Researcher: The target is a MarR family DNA-binding transcriptional regulator from Salibacterium: MNKEEKQGIARNLLTLFPMMNKKLFPPSRSRQDNDLSITLFFILKTLEDFGDLTSTEVAKKLSIQKSNLTPLVQKLEDSRFVIRYSSAQDRRVKYMSLTEEGFRYLERSSFHLEEEVQKKLGDLQDEDLKKLDDSVLQLQTILAKLEQKR

The starting minibinder is: DEEVEALFREVIRRFRRKYRRGEMEGASEEELNALARRYIEVRRAKRRAEDSGDSRRVIAYFRRVLEEL

Structure prediction before any mutation:
Amino acid sequence: MNKEEKQGIARNLLTLFPMMNKKLFPPSRSRQDNDLSITLFFILKTLEDFGDLTSTEVAKKLSIQKSNLTPLVQKLEDSRFVIRYSSAQDRRVKYMSLTEEGFRYLERSSFHLEEEVQKKLGDLQDEDLKKLDDSVLQLQTILAKLEQKR
Amino acid sequence: DEEVEALFREVIRRFRRKYRRGEMEGASEEELNALARRYIEVRRAKRRAEDSGDSRRVIAYFRRVLEEL
Repeated sequence: MNKEEKQGIARNLLTLFPMMNKKLFPPSRSRQDNDLSITLFFILKTLEDFGDLTSTEVAKKLSIQKSNLTPLVQKLEDSRFVIRYSSAQDRRVKYMSLTEEGFRYLERSSFHLEEEVQKKLGDLQDEDLKKLDDSVLQLQTILAKLEQKR
Repeated sequence: DEEVEALFREVIRRFRRKYRRGEMEGASEEELNALARRYIEVRRAKRRAEDSGDSRRVIAYFRRVLEEL
């Protein structure tokens, strides 16, 4: 596959994210209110999926600058969804940890988001739902092959 | 360690499933909180074991946790 064909794939992927956000996810959740932003949700999700992590590790997994992460972590601590503690082996290393309240928030929020997406999917016929499901699963399988720094 | 990460993902998946099943079946708030607390304990044990550098101890621990779930 040549360079021009790879460029076309990249453009299609970049188009997909805003389209999914616009068509599937509720707009009020991203703009205002006391609800956590999508970025804050993904910080919590990262801690759930990978365990306790340093700020550097979280920033790397989310592909954001560490300086942009600091105020978001503070907001999560203020909400009691995250705590920080020092490594027993090096007191300068601080881990971020999901709390019991953070875990419960994630489970309730995931369920609510799934319900909102299900309402949007109700506009689709069964044939299109099956195609969508197959396409999403294939995309996830292929993306899992991409190397991530360990 | 790739095996450690794979086992941890499975542990998380089973905790999430058990938590959701408990909610659907009307489990008490105490039962759900105990499950969340157990999950947090497992995460802390993972970090402590990783800091020690003993991947085999972490793997053995996760396999025991999976047997409980």

Modeller: All structures and binding changes here are predictions, not measurements.

Researcher: Would the binder swaps R37Q/R43L make it bind any differently?

Modeller: Yes, it is predicted to bind more weakly. On helix 2, R37 and R43 form salt bridges with target E100 and D52, and R43 also hydrogen-bonds to the target backbone. Losing both charges beside an acidic surface may hurt, but the new pose is uncertain.

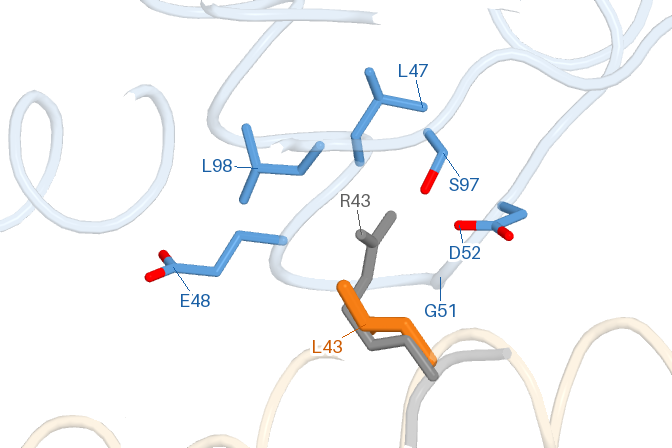
R43L overlaid on the earlier pose near target L47, D52 and L98, with the old side chain gray, the new orange and target residues blue. Dashes in these pictures mark polar contacts in a single prediction; the text follows the consensus of the predictions, so the two can differ.

Researcher: Does F8W/R43L/R47E gain or lose affinity against the running best?

Modeller: It loses predicted affinity. F8, on helix 1, rests against target D49, F50 and G51, while R47, on helix 2, pairs with target E57. Glutamate there could be repelled, though with no reliable pose I cannot separate the swaps.

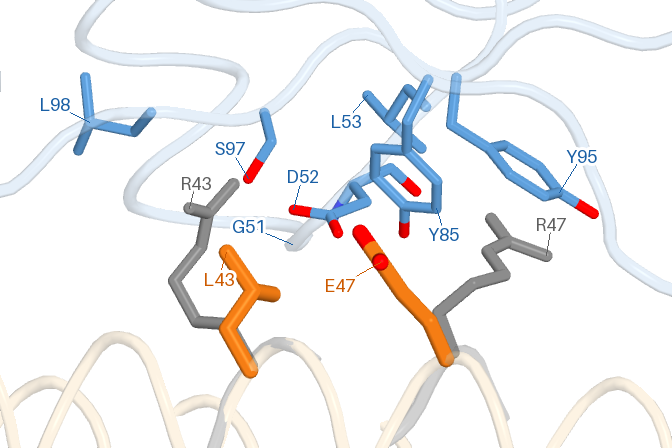
R43L/R47E overlaid on the earlier pose near target D52, Y85 and Y95.

Researcher: What is the expected affinity change for F8L/R37Q?

Modeller: A decrease. Leucine offers less surface than F8 to the patch around target F50, and glutamine lacks R37's charge. Either could matter; the new contacts are unresolved.

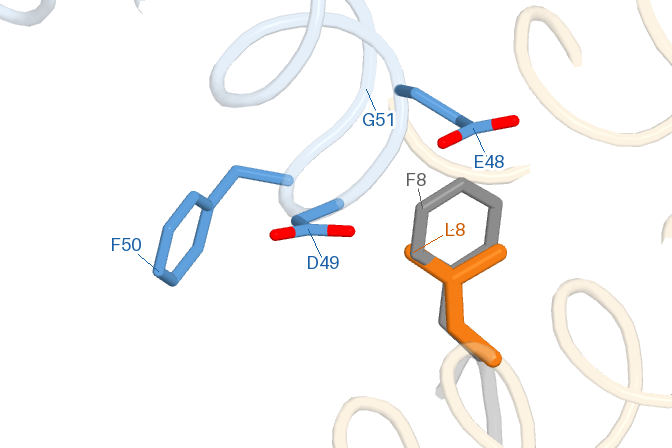
F8L beside target D49, F50 and G51.

Researcher: Does R37A/D51Y improve complementarity at the interface?

Modeller: No, predicted binding worsens. Alanine lacks R37's reach toward target E100, and tyrosine may crowd the spot where D51, on helix 2, hydrogen-bonds to target Y95. Neither idea has a dependable pose behind it.

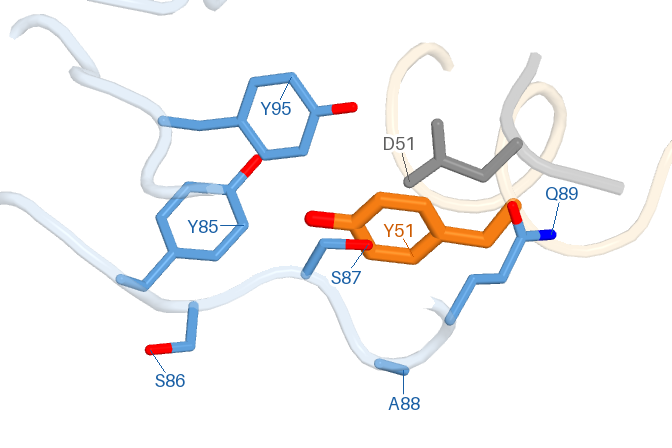
D51Y near target Y85, Q89 and Y95.

Researcher: Would you expect S52H to destabilise the complex?

Modeller: No, predicted stability stays about the same. Binder S52, on helix 2, only grazes target Q89. Histidine reaches that loop residue with a hydrogen bond, which perhaps gains little over bonding to water.

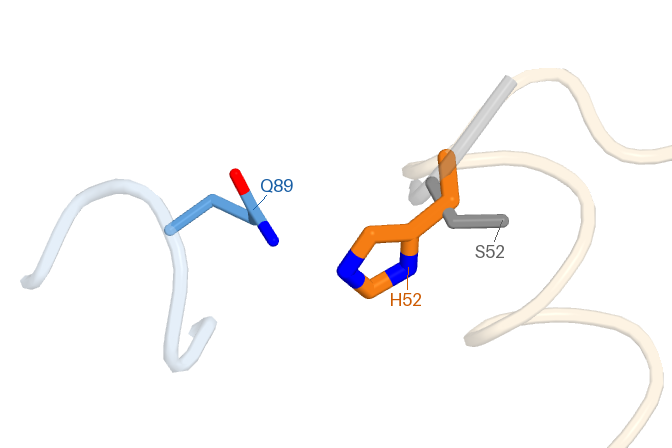
S52H beside target Q89.

Researcher: Does R37K give the target a stronger partner than the running best?

Modeller: No, an equivalent one in the prediction. Lysine still lies against target E100 but drops the salt bridge, suggesting that this exact pairing is dispensable, at least while a long, positive side chain remains.

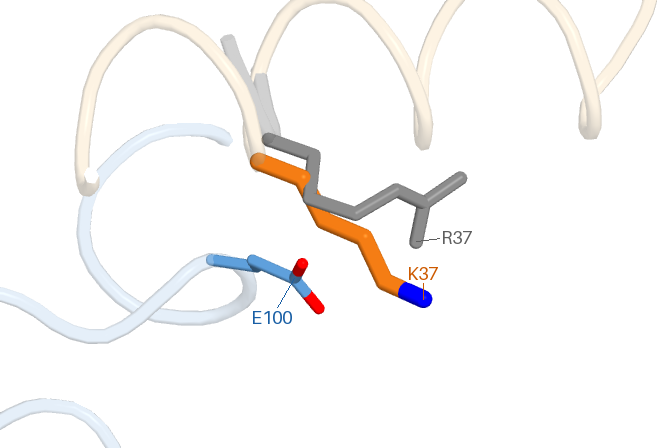
R37K beside target E100.

Researcher: Would Y19H/R37F/R47H bind the target any differently?

Modeller: Yes, more weakly, as modelled. Y19, on helix 1, lies against target F103, R104 and E107. Histidine is smaller, and the other swaps remove the charges facing target E100 and E57. The resulting pose is unclear, and the starting design remains the running best.

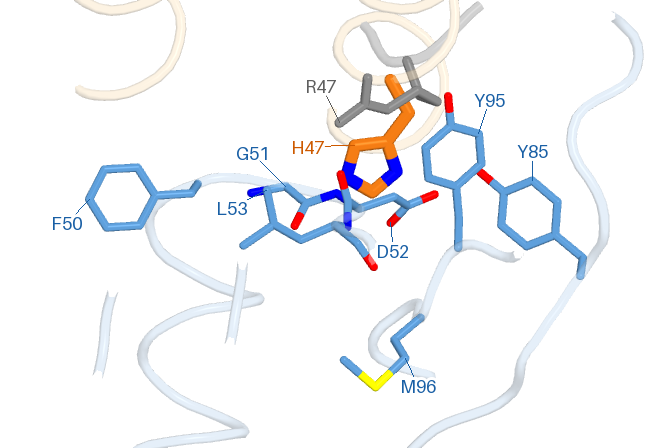
R47H overlaid on the earlier pose near target D52 and Y95.

Researcher: Explain whether Y39M gains or loses affinity.

Modeller: It gains predicted affinity and becomes the running best. Y39, on helix 2, touches target F103 and hydrogen-bonds to the backbone of target E48. Methionine keeps only the F103 contact, and binder R43 loses its salt bridge to target D52. These losses don't explain the gain; perhaps a flexible, nonpolar chain fits better beside the aromatic ring.

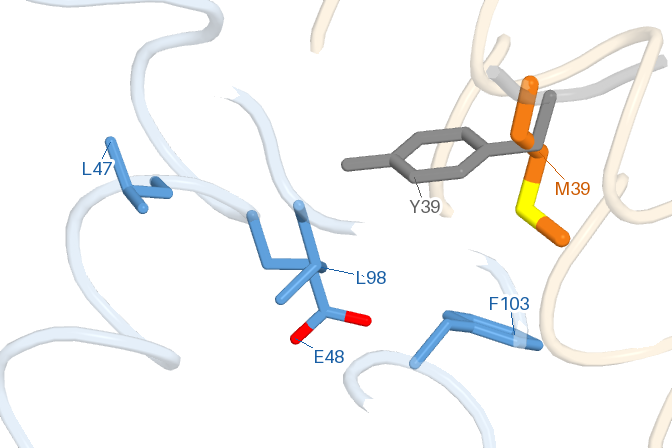
Y39M among target L47, E48, L98 and F103.

Researcher: What affinity change is expected from adding F8L/R20K/D51E?

Modeller: A large decrease, with no trustworthy pose. R20, on helix 1, bridges target E107 and E114, while F8 and D51 meet target F50 and Y95. Every charge is preserved, so side-chain shape and reach may matter.

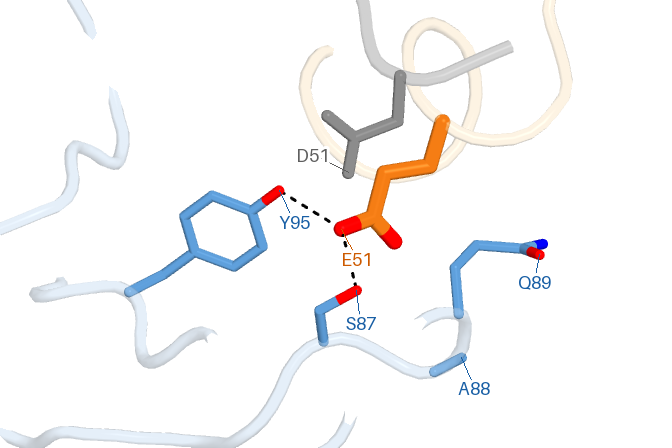
D51E near target Q89 and Y95.

Researcher: Does R20K/N33D/K46Y make the interface more complementary?

Modeller: No, computed binding worsens greatly. On helix 2, N33 hydrogen-bonds to target R104, and K46 to the backbone of target F50. Those bonds and R20's salt bridges are all at risk, but the candidate cannot be placed with confidence.

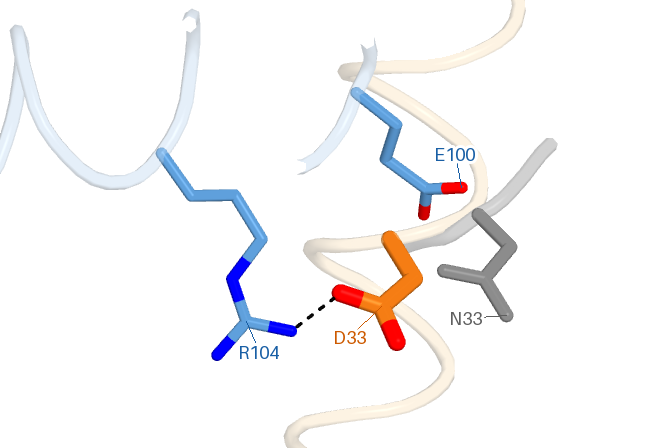
N33D near target E100 and R104.

Researcher: Would you expect Y19D/R37H/R47F to destabilise the complex?

Modeller: Yes, it is predicted to be far less stable. Y19's ring against target F103 gives way to an acid, and the arginines facing target E100 and E57 disappear. A more negative binder plausibly suits this acidic surface poorly, though the new contacts are unknown.

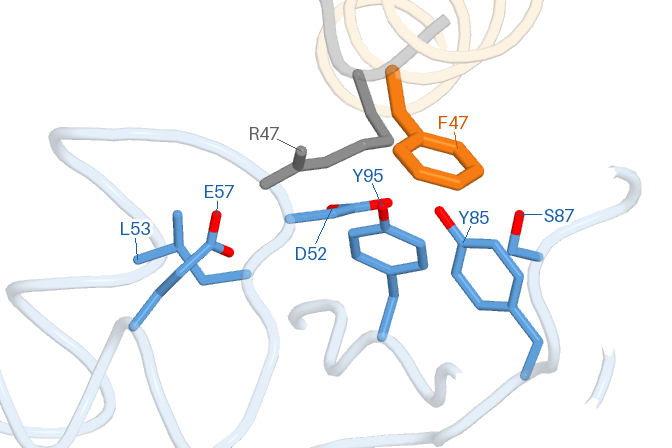
R47F near target D52, E57 and Y95.

Researcher: Could you check whether N33S/A36L makes a stronger partner?

Modeller: It does in the prediction, and both swaps carry forward. On helix 2, A36 touches only target E100, whereas leucine also reaches F103 and R104. Serine moves position 33's hydrogen bond from target R104 to E100. Fuller packing against this target helix is a plausible reason, but neither swap is isolated.

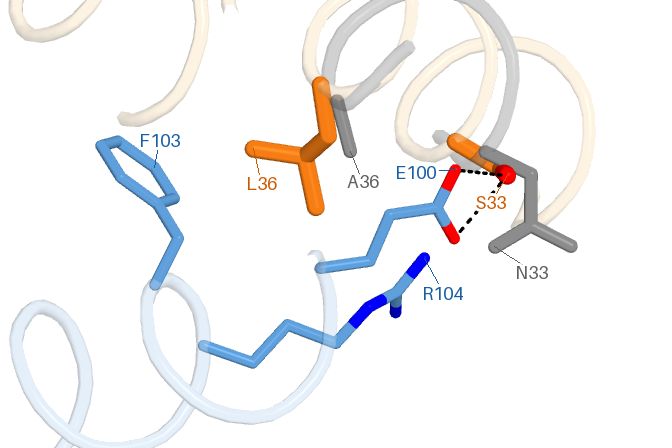
N33S/A36L beside target E100, F103 and R104.

Researcher: Would Y19Q/R47Y/D51V bind differently from this running best?

Modeller: Yes, far more weakly, by prediction. The swaps remove Y19's ring from target F103 and E107, R47's charge from target E57, and D51's hydrogen-bonding group from target Y95. No convincing pose shows what replaces them.

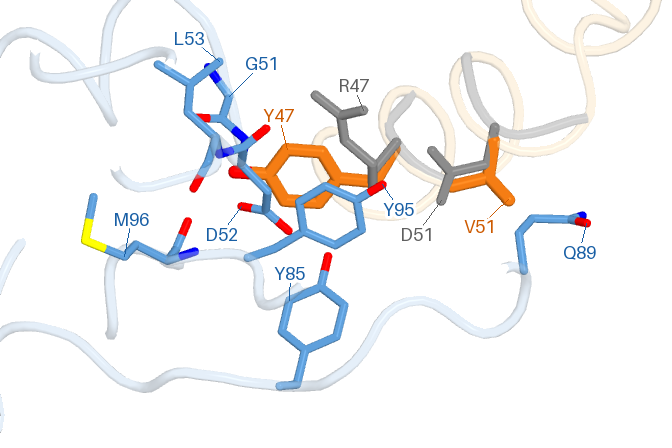
R47Y/D51V overlaid on the earlier pose near target D52, Q89 and Y95.

Researcher: Does R43K/K46G/R47L gain or lose affinity?

Modeller: It loses a great deal of predicted affinity. The original residues all hydrogen-bond to the target backbone, at L47, E48, F50 and D52. Glycine and leucine have no side-chain donors, and glycine may loosen helix 2, although the pose is too uncertain to tell.

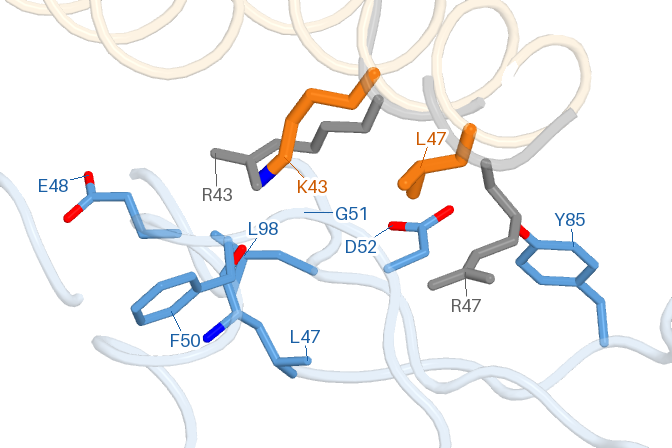
R43K/R47L overlaid on the earlier pose near target L47, E48 and D52.

Researcher: What is the expected affinity change for I40H/R44D?

Modeller: A large decrease. On helix 2, I40 rests on target T99, while R44 pairs with target D52 and lies against Y85. Neither replacement holds a lasting contact, and binder R47 loses its bridge to target E57. Aspartate may be repelled by target D52, and histidine may fit poorly where isoleucine sits.

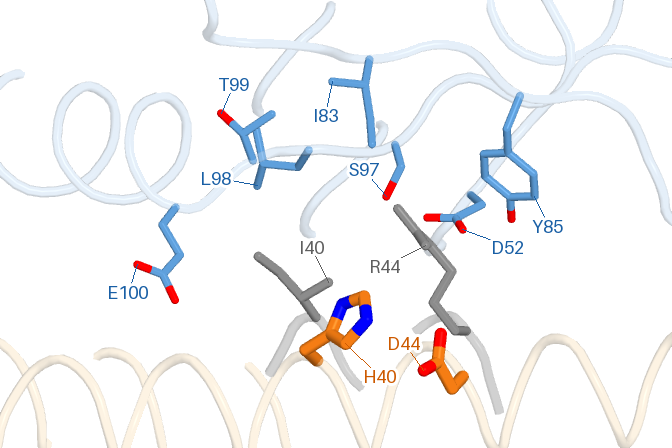
I40H/R44D near target D52, Y85 and T99.

Researcher: Does L32I/I40V/R43S improve complementarity?

Modeller: Yes, predicted binding improves, and all these helix 2 swaps join the running best. Valine keeps the contact with target T99 and adds E100 and F103. Serine gives up R43's backbone hydrogen bonds and only brushes the target, while position 32 skims target R104 either way. Binder Y19 and E23 gain bonds to target R108, though R20 loses its bridge to target E107. Smaller side chains may let the helices settle better, but no single swap can take the credit.

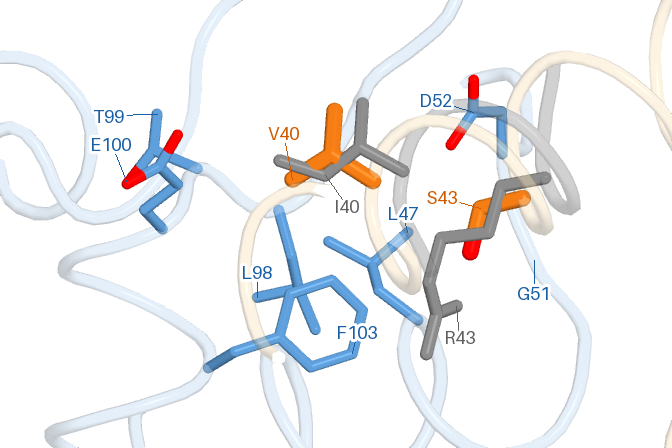
I40V/R43S near target D52, T99, E100 and F103.

Researcher: Would you expect R44H to destabilise the complex?

Modeller: No, modelled stability is about the same, so R44 stays. Histidine still meets target Y85 and trades the salt bridge with target D52 for a hydrogen bond, losing the bond to S97. Packing plus a polar link seems sufficient here.

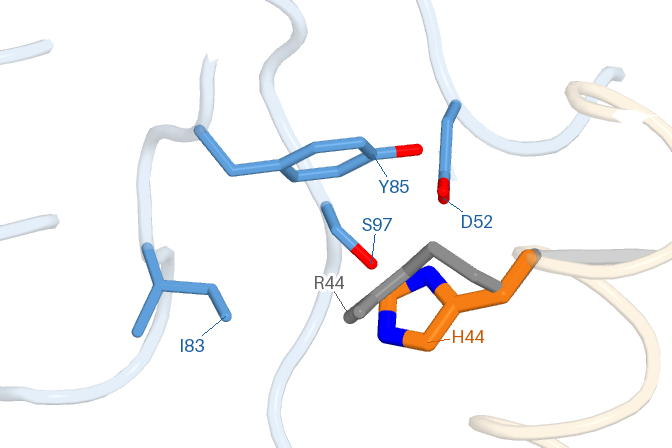
R44H among target D52, I83, Y85 and S97.

Researcher: Does E67A give the target a stronger partner?

Modeller: No, a predicted equivalent, and it is not kept. Position 67 lies on helix 3, where neither side chain consistently touches the target.

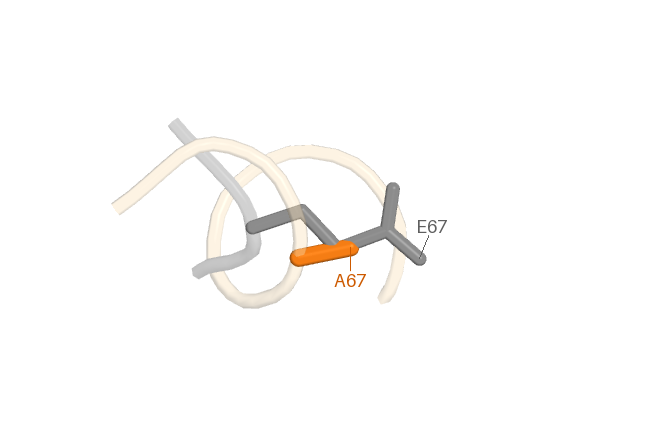
E67A, with no target residue close enough to draw.

Researcher: Which design is best overall?

Modeller: The one carrying L32I/N33S/A36L/Y39M/I40V/R43S, predicted to bind far better than the start, with a confidently modelled interface: DEEVEALFREVIRRFRRKYRRGEMEGASEEEISALLRRMVEVSRAKRRAEDSGDSRRVIAYFRRVLEEL

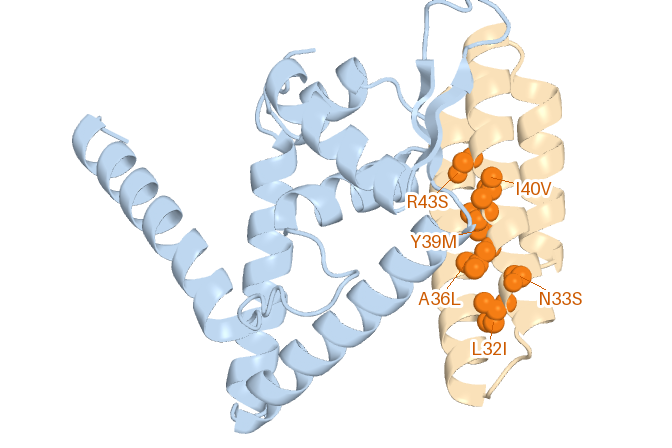
The final complex, with the target pale blue, the binder pale orange and side chains that differ from the start as orange spheres.

Researcher: What does this target want from a binder?

Modeller: The predictions favor a nonpolar centre, with binder L36, M39 and V40, joined by F15, around target F103. Bigger is not always better: valine at 40 and serine at 43 belong to the best combination. Binder F8 and Y19 add aromatic contacts at target F50 and E107.

Around that centre, they favor mostly positive side chains facing the target's acids: R16 to E48, D49 and E107, R20 to E114, R37 to E100, R44 to D52, and R47 to E57. Lysine at 37 and histidine at 44 are tolerated. Binder E23 and E29 answer target R108 and R104, while K46 and D51 hydrogen-bond to the target's F50 backbone and Y95.

They disfavor candidates with acids at binder 19, 44 or 47, and every candidate replacing F8, Y19, R20, K46, R47 or D51 fares worse. Those swaps always come with others, so keeping these residues is prudent, though none is shown to be essential alone.